# Side-chain recognition between a minibinder and 7,8-dihydroneopterin aldolase

The target is 7,8-dihydroneopterin aldolase from Bacillota.

Target sequence: MAKIMLNDMEFITKHGACPHEYEFDQKFKVDVFMYTDCVLEAGATDDLSLTINYADAYDVVADIMYGDHVDLLETLAFRIGTDLLNTYAVIDKVKVEVRKMQPPITGFNGTAAVEVTIKR

Starting minibinder: MTPEQMRRVAREAAAESPELAEIIEVARAWGLDAAQIFVNVGAGQSGRKFRETREAMRARGMTWDQSNAIFRVISENRDTIRRAVRRNQ

All structures and binding effects described here are computed predictions, not measurements.

## Variant 1

The binder swaps p.Phe50Met and p.Arg51Asp sharply reduce predicted binding. In starting helix 4, Phe50 rests against target Asp83 and Thr87, while Arg51 forms a salt bridge with target Asp59. The variant has no reliable placement, plausibly in part because aspartate turns that attraction into repulsion.

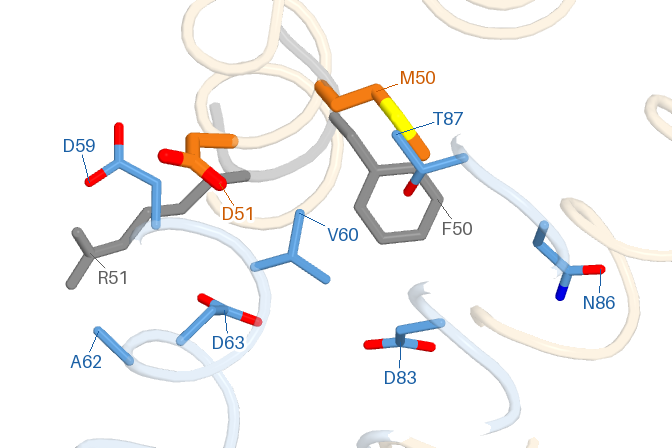
Swaps p.Phe50Met and p.Arg51Asp overlaid on the earlier pose, with old side chains gray, new ones orange and target residues, including Asp59 and Asp83, blue. The close-ups each come from a single predicted structure, whose polar contacts are dashed; only those that persist from model to model count as bonds in the text.

## Variant 2

With p.Arg58His and p.Trp64Phe, predicted affinity decreases greatly. Binder Arg58 originally pairs with target Asp63, and Trp64, in helix 5, lies against target Phe78, Arg79 and Thr82 while hydrogen-bonding to Asp83. The new arrangement is uncertain, but histidine is mostly neutral and phenylalanine lacks tryptophan's hydrogen-bond donor.

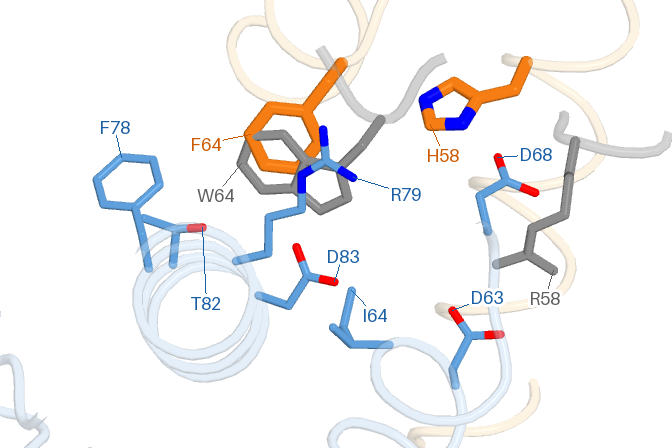
Swaps p.Trp64Phe and p.Arg58His with target Asp63, Phe78, Arg79 and Asp83.

## Variant 3

Combining p.Gln45Glu, p.Arg54Tyr and p.Arg72His makes binding far less likely, by the model. Binder loop residue Gln45 normally touches target Tyr88 and hydrogen-bonds to the Ala89 backbone; binder Arg54 bridges target Asp63 and Asp83. No dependable complex emerges, perhaps because a less positive binder suits this acidic surface poorly.

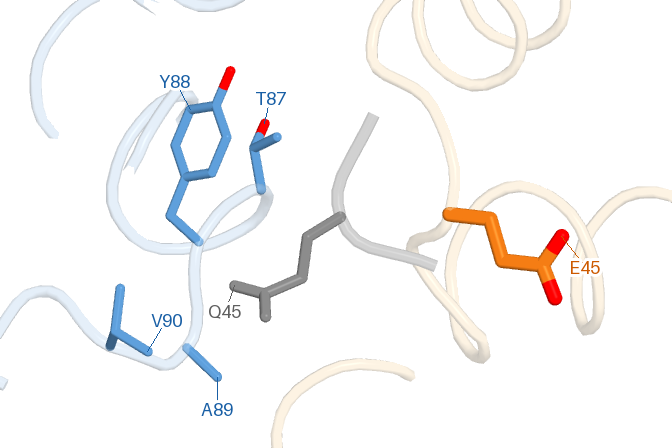
Swap p.Gln45Glu overlaid on the earlier pose, near target Tyr88 and Ala89.

## Variant 4

The swaps p.Gln45Asn, p.Arg51Ser and p.Arg72Leu greatly reduce predicted binding and leave the docking unresolved. Binder Arg72 only grazes target Asn86 beforehand, so losing Arg51's charge opposite target Asp59 seems a likelier cause, though it is not isolated.

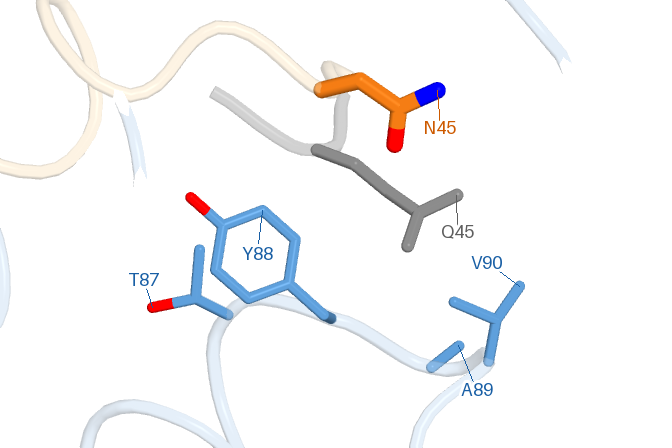
Swap p.Gln45Asn overlaid on the earlier pose, near target Tyr88 and Ala89.

## Variant 5

After p.Arg51His, p.Arg58Ala and p.Arg78Lys, predicted affinity decreases. His51 hydrogen-bonds to target Asp63, and Lys78 to the target backbone at Asn86 and Thr87. These bonds apparently cannot offset losing the salt bridges of Arg51 and Arg58 and the binder's backbone bonds to target Asp56.

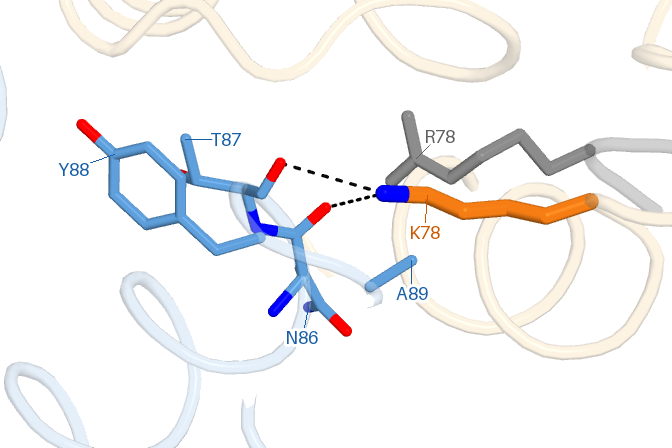
Swap p.Arg78Lys beside target Asn86 and Thr87.

## Variant 6

A variant carrying p.Arg48Glu, p.Phe50His and p.Arg51Glu is much less likely to bind, by the model. In the working design, Arg48's backbone bonds to target Asp56 and Arg51 pairs with target Asp59. Glutamates would probably repel these aspartates, though the variant cannot be placed reliably.

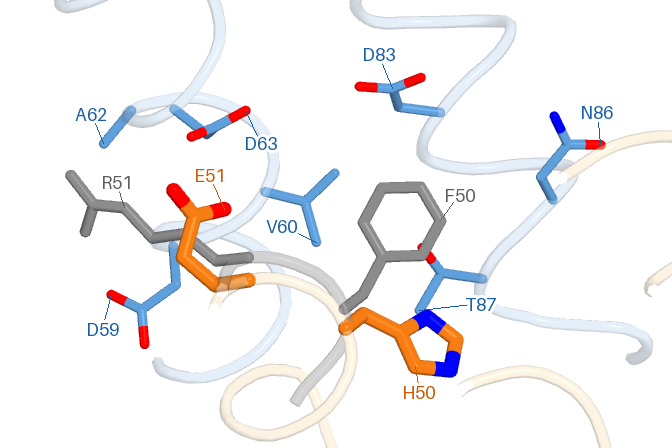
Swaps p.Phe50His and p.Arg51Glu overlaid on the earlier pose, near target Asp59 and Asp83.

## Variant 7

With p.Gln45Asn, p.Phe71Leu and p.Arg72Asn, predicted binding is improved, and this becomes the working design. Asn45 still touches target Tyr88, while Leu71 largely gives up phenylalanine's contact with target Asn86. Binder Asn72 and Ser75 now hydrogen-bond to that asparagine, and Arg78 to the target Thr87 backbone, suggesting that the polar gains outweigh the lost packing.

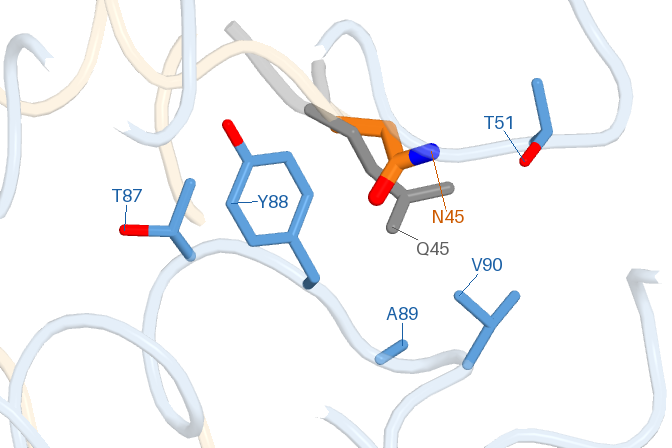
Swap p.Gln45Asn beside target Thr87, Tyr88 and Ala89.

## Variant 8

Introducing p.Arg51Val and p.Arg54Phe lowers predicted affinity steeply. The working design's arginines pair with target Asp59 and Asp83, respectively. Hydrophobic replacements cannot complement these carboxylates, which may explain why no convincing complex forms.

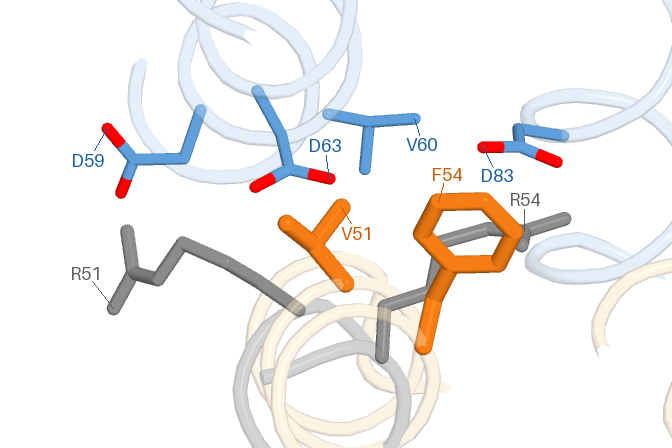
Swaps p.Arg51Val and p.Arg54Phe overlaid on the earlier pose, near target Asp59 and Asp83.

## Variant 9

Together, p.Val9Ile, p.Asn45Ser and p.Asn72Glu increase predicted affinity and are carried forward. Ser45 keeps the contact with target Tyr88 and adds a hydrogen bond to the target Thr87 backbone. Glu72 loses the bond to target Asn86, and Ile9 makes no lasting contact, so the small polar serine is a plausible, unproven contributor.

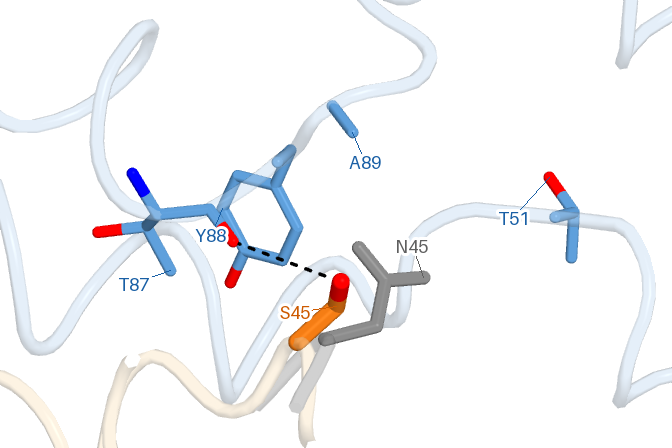
Swap p.Asn45Ser beside target Thr87 and Tyr88.

## Variant 10

The swaps p.Met6Lys, p.Val73Thr and p.Glu76Gln leave predicted binding essentially unchanged and are not kept. None of these positions, in helices 1 and 5, steadily touches the target before or after.

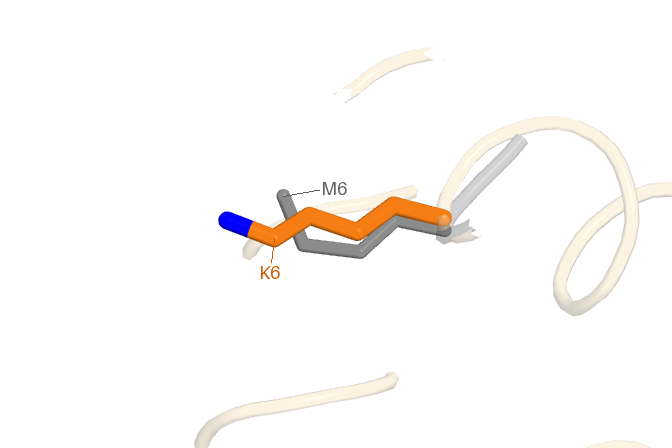
Swap p.Met6Lys, with no target residue close enough to draw.

## Variant 11

With p.Ser45Asn, p.Ser46Asn and p.Glu72Asn, predicted binding is reduced. Asn72 regains its bond to target Asn86, but the hydrogen bonds to target Asp56 from binder Ser46 and the Gly47 and Arg48 backbone disappear. The larger asparagines may fit this loop less well.

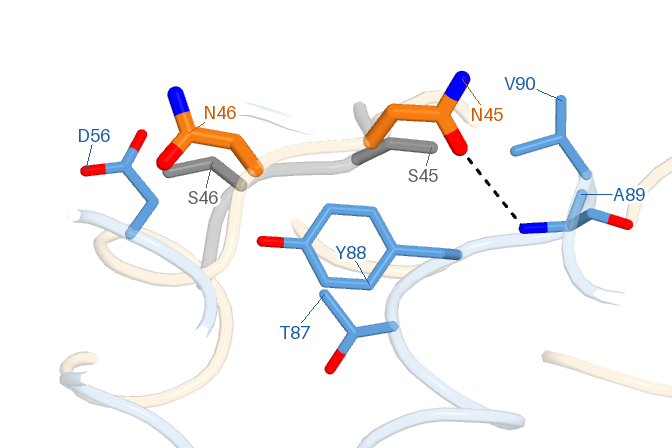
Swaps p.Ser45Asn and p.Ser46Asn beside target Asp56, Thr87 and Tyr88.

## Variant 12

Pairing p.Glu72Asn with p.Arg78Phe improves predicted binding, giving a new working design. Asn72 hydrogen-bonds to target Asn86, while binder Phe78 trades arginine's bonds to the target backbone for packing against target Asn86 and Ala89. Binder Gly44 and Ser45 also form backbone-to-backbone bonds with target Ala89 and Thr87. A closer fit along this stretch may explain the gain.

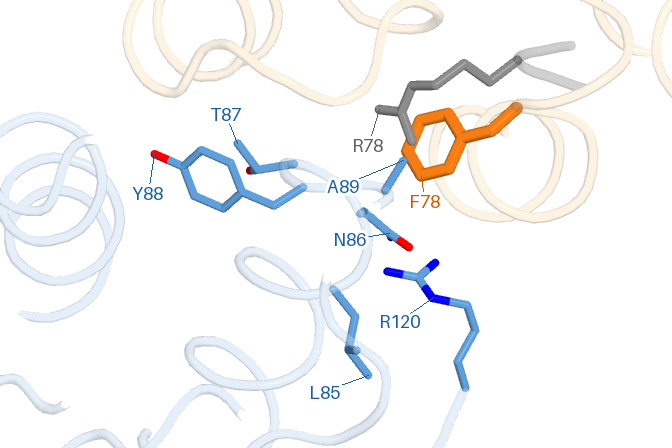
Swap p.Arg78Phe beside target Asn86, Ala89 and Arg120.

## Variant 13

Under p.Arg51Met, p.Leu71Phe and p.Phe78Tyr, predicted affinity falls greatly. None of the new residues holds a steady target contact. Methionine cannot keep the salt bridge to target Asp59, but its effect is inseparable from the changes facing target Asn86.

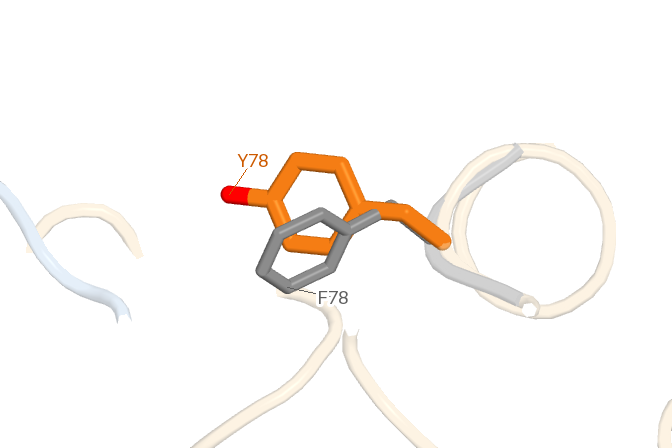
Swap p.Phe78Tyr with the old binder overlaid on the new pose and no target residue within drawing range.

## Variant 14

The pair p.Arg51Gln and p.Arg58Ala makes binding far less likely, by the model, with no trustworthy docking. The replaced arginines pair with target Asp59 and Asp63. Glutamine is polar but neutral, suggesting that polarity alone cannot replace both charges.

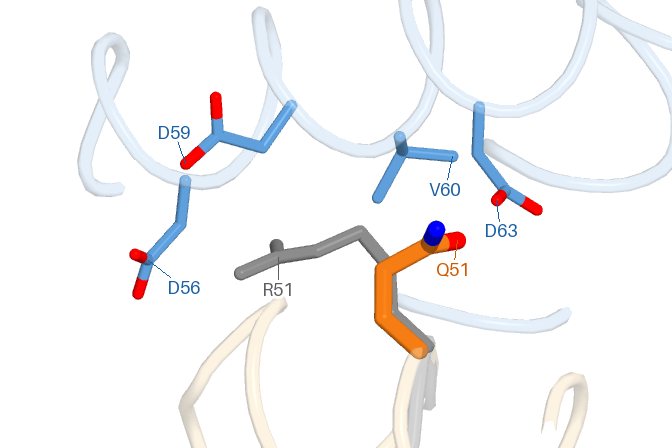
Swap p.Arg51Gln overlaid on the earlier pose, near target Asp59 and Asp63.

## Variant 15

With p.Ser45Leu, p.Arg54Gln and p.Leu71Thr, predicted binding is severely reduced. Gln54 cannot retain the salt bridge to target Asp83, and leucine may crowd the loop where Ser45 meets target Thr87. The variant's placement is too uncertain to confirm either explanation.

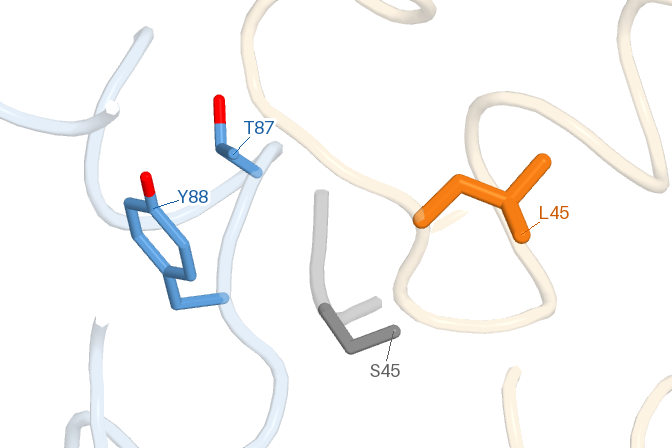
Swap p.Ser45Leu overlaid on the earlier pose, near target Thr87 and Tyr88.

## Variant 16

The swaps p.Trp64Leu and p.Asn72Gln bring a large decrease in predicted affinity. Of tryptophan's broad footprint, Leu64 retains only target Arg79, and binder positions 68 and 72 stop hydrogen-bonding to target Asn86. Both losses probably loosen helix 5's hold.

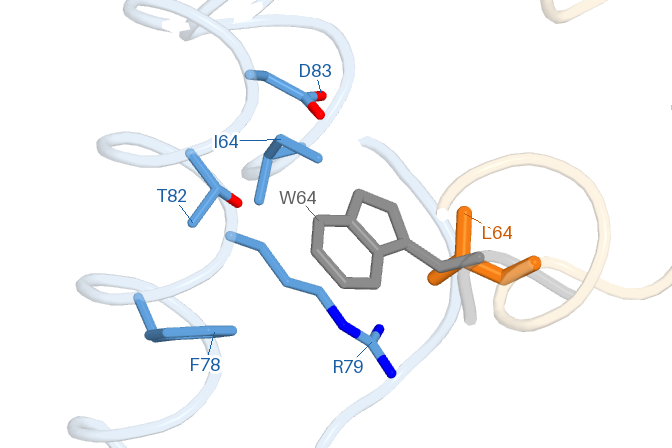
Swap p.Trp64Leu with target Phe78, Arg79, Thr82 and Asp83.

## Variant 17

Adding p.Gly47Pro, p.Leu71Arg and p.Phe78Arg strongly reduces predicted binding. Previously, Gly47 skims target Asp56 and Val60, while binder Leu71 and Phe78 face target Asn86. Proline may distort helix 4 and the arginines may fit poorly, but no reliable new contacts establish the cause.

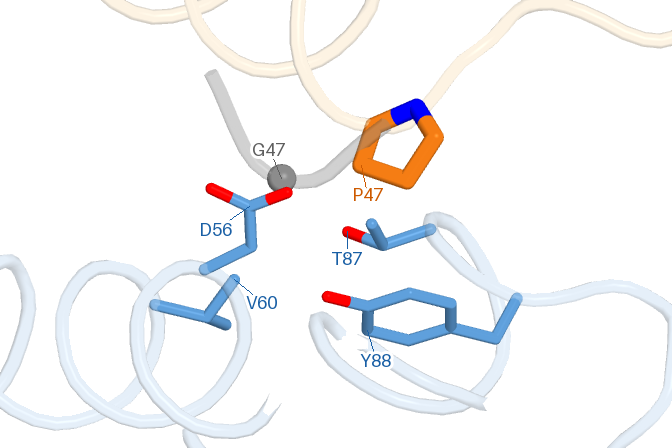
Swap p.Gly47Pro with target Asp56, Val60, Thr87 and Tyr88.

## Variant 18

With p.Phe50His and p.Arg58Tyr, predicted affinity decreases. His50 hydrogen-bonds to target Asn86 and Thr87 but loses phenylalanine's packing against Asp83. Binder positions 54 and 58 also lose their salt bridges, which apparently outweighs Arg51's new pairing with target Asp63.

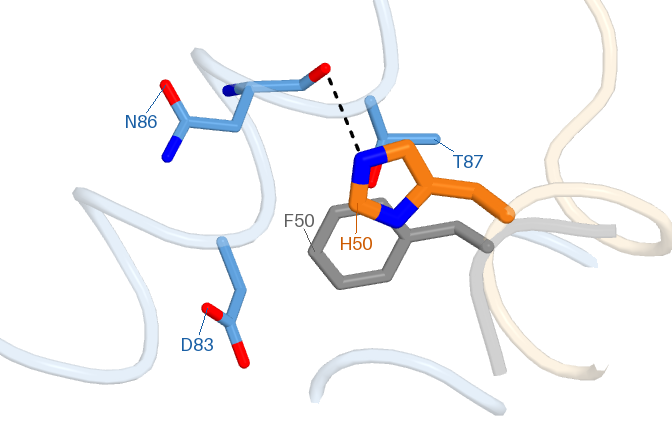
Swap p.Phe50His beside target Asp83, Asn86 and Thr87.

## What the target wants from a binder

Variant 12 is the best design overall, with a confidently modelled interface and predicted binding far better than the start's. It carries p.Val9Ile, p.Gln45Ser, p.Phe71Leu, p.Arg72Asn and p.Arg78Phe.

Final sequence: MTPEQMRRIAREAAAESPELAEIIEVARAWGLDAAQIFVNVGAGSSGRKFRETREAMRARGMTWDQSNAILNVISENFDTIRRAVRRNQ

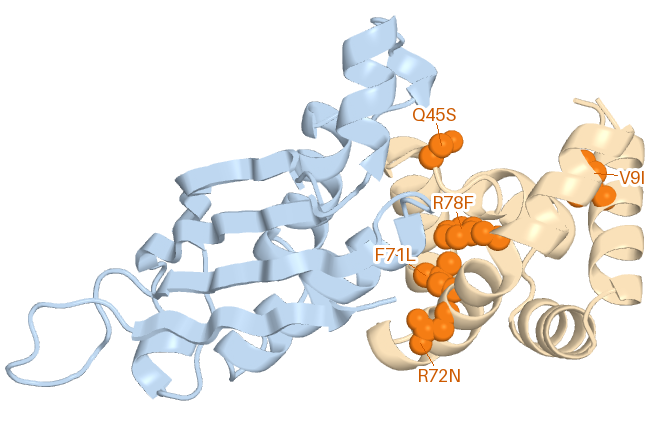
The final complex, target pale blue and binder pale orange, with side chains that differ from the start as orange spheres.

Because the swaps come in groups, preferences at single positions are inferences. On binder helix 4, the predictions favor positive charge: Arg51, Arg54 and Arg58 opposite target Asp59, Asp83 and Asp63. They also favor aromatic packing, with binder Phe50 against target Asp83, Asn86 and Thr87, and Trp64 spanning target Phe78, Arg79, Thr82 and Asp83.

Around target Asn86, the favored combination is neutral hydrogen-bonding side chains (binder Asn68, Asn72 and Ser75) with phenylalanine at binder position 78. Positions 71 and 72 tolerate some change. Small binder loop residues, Gly44 and Ser45, appear to let the backbones meet.

The predictions argue against acidic residues facing the target's aspartates, extra bulk at binder positions 45 to 47, and shrinking Trp64. Most consistently, every variant that replaces Arg51, Arg54 or Arg58 has reduced predicted binding, even when it gains hydrogen bonds.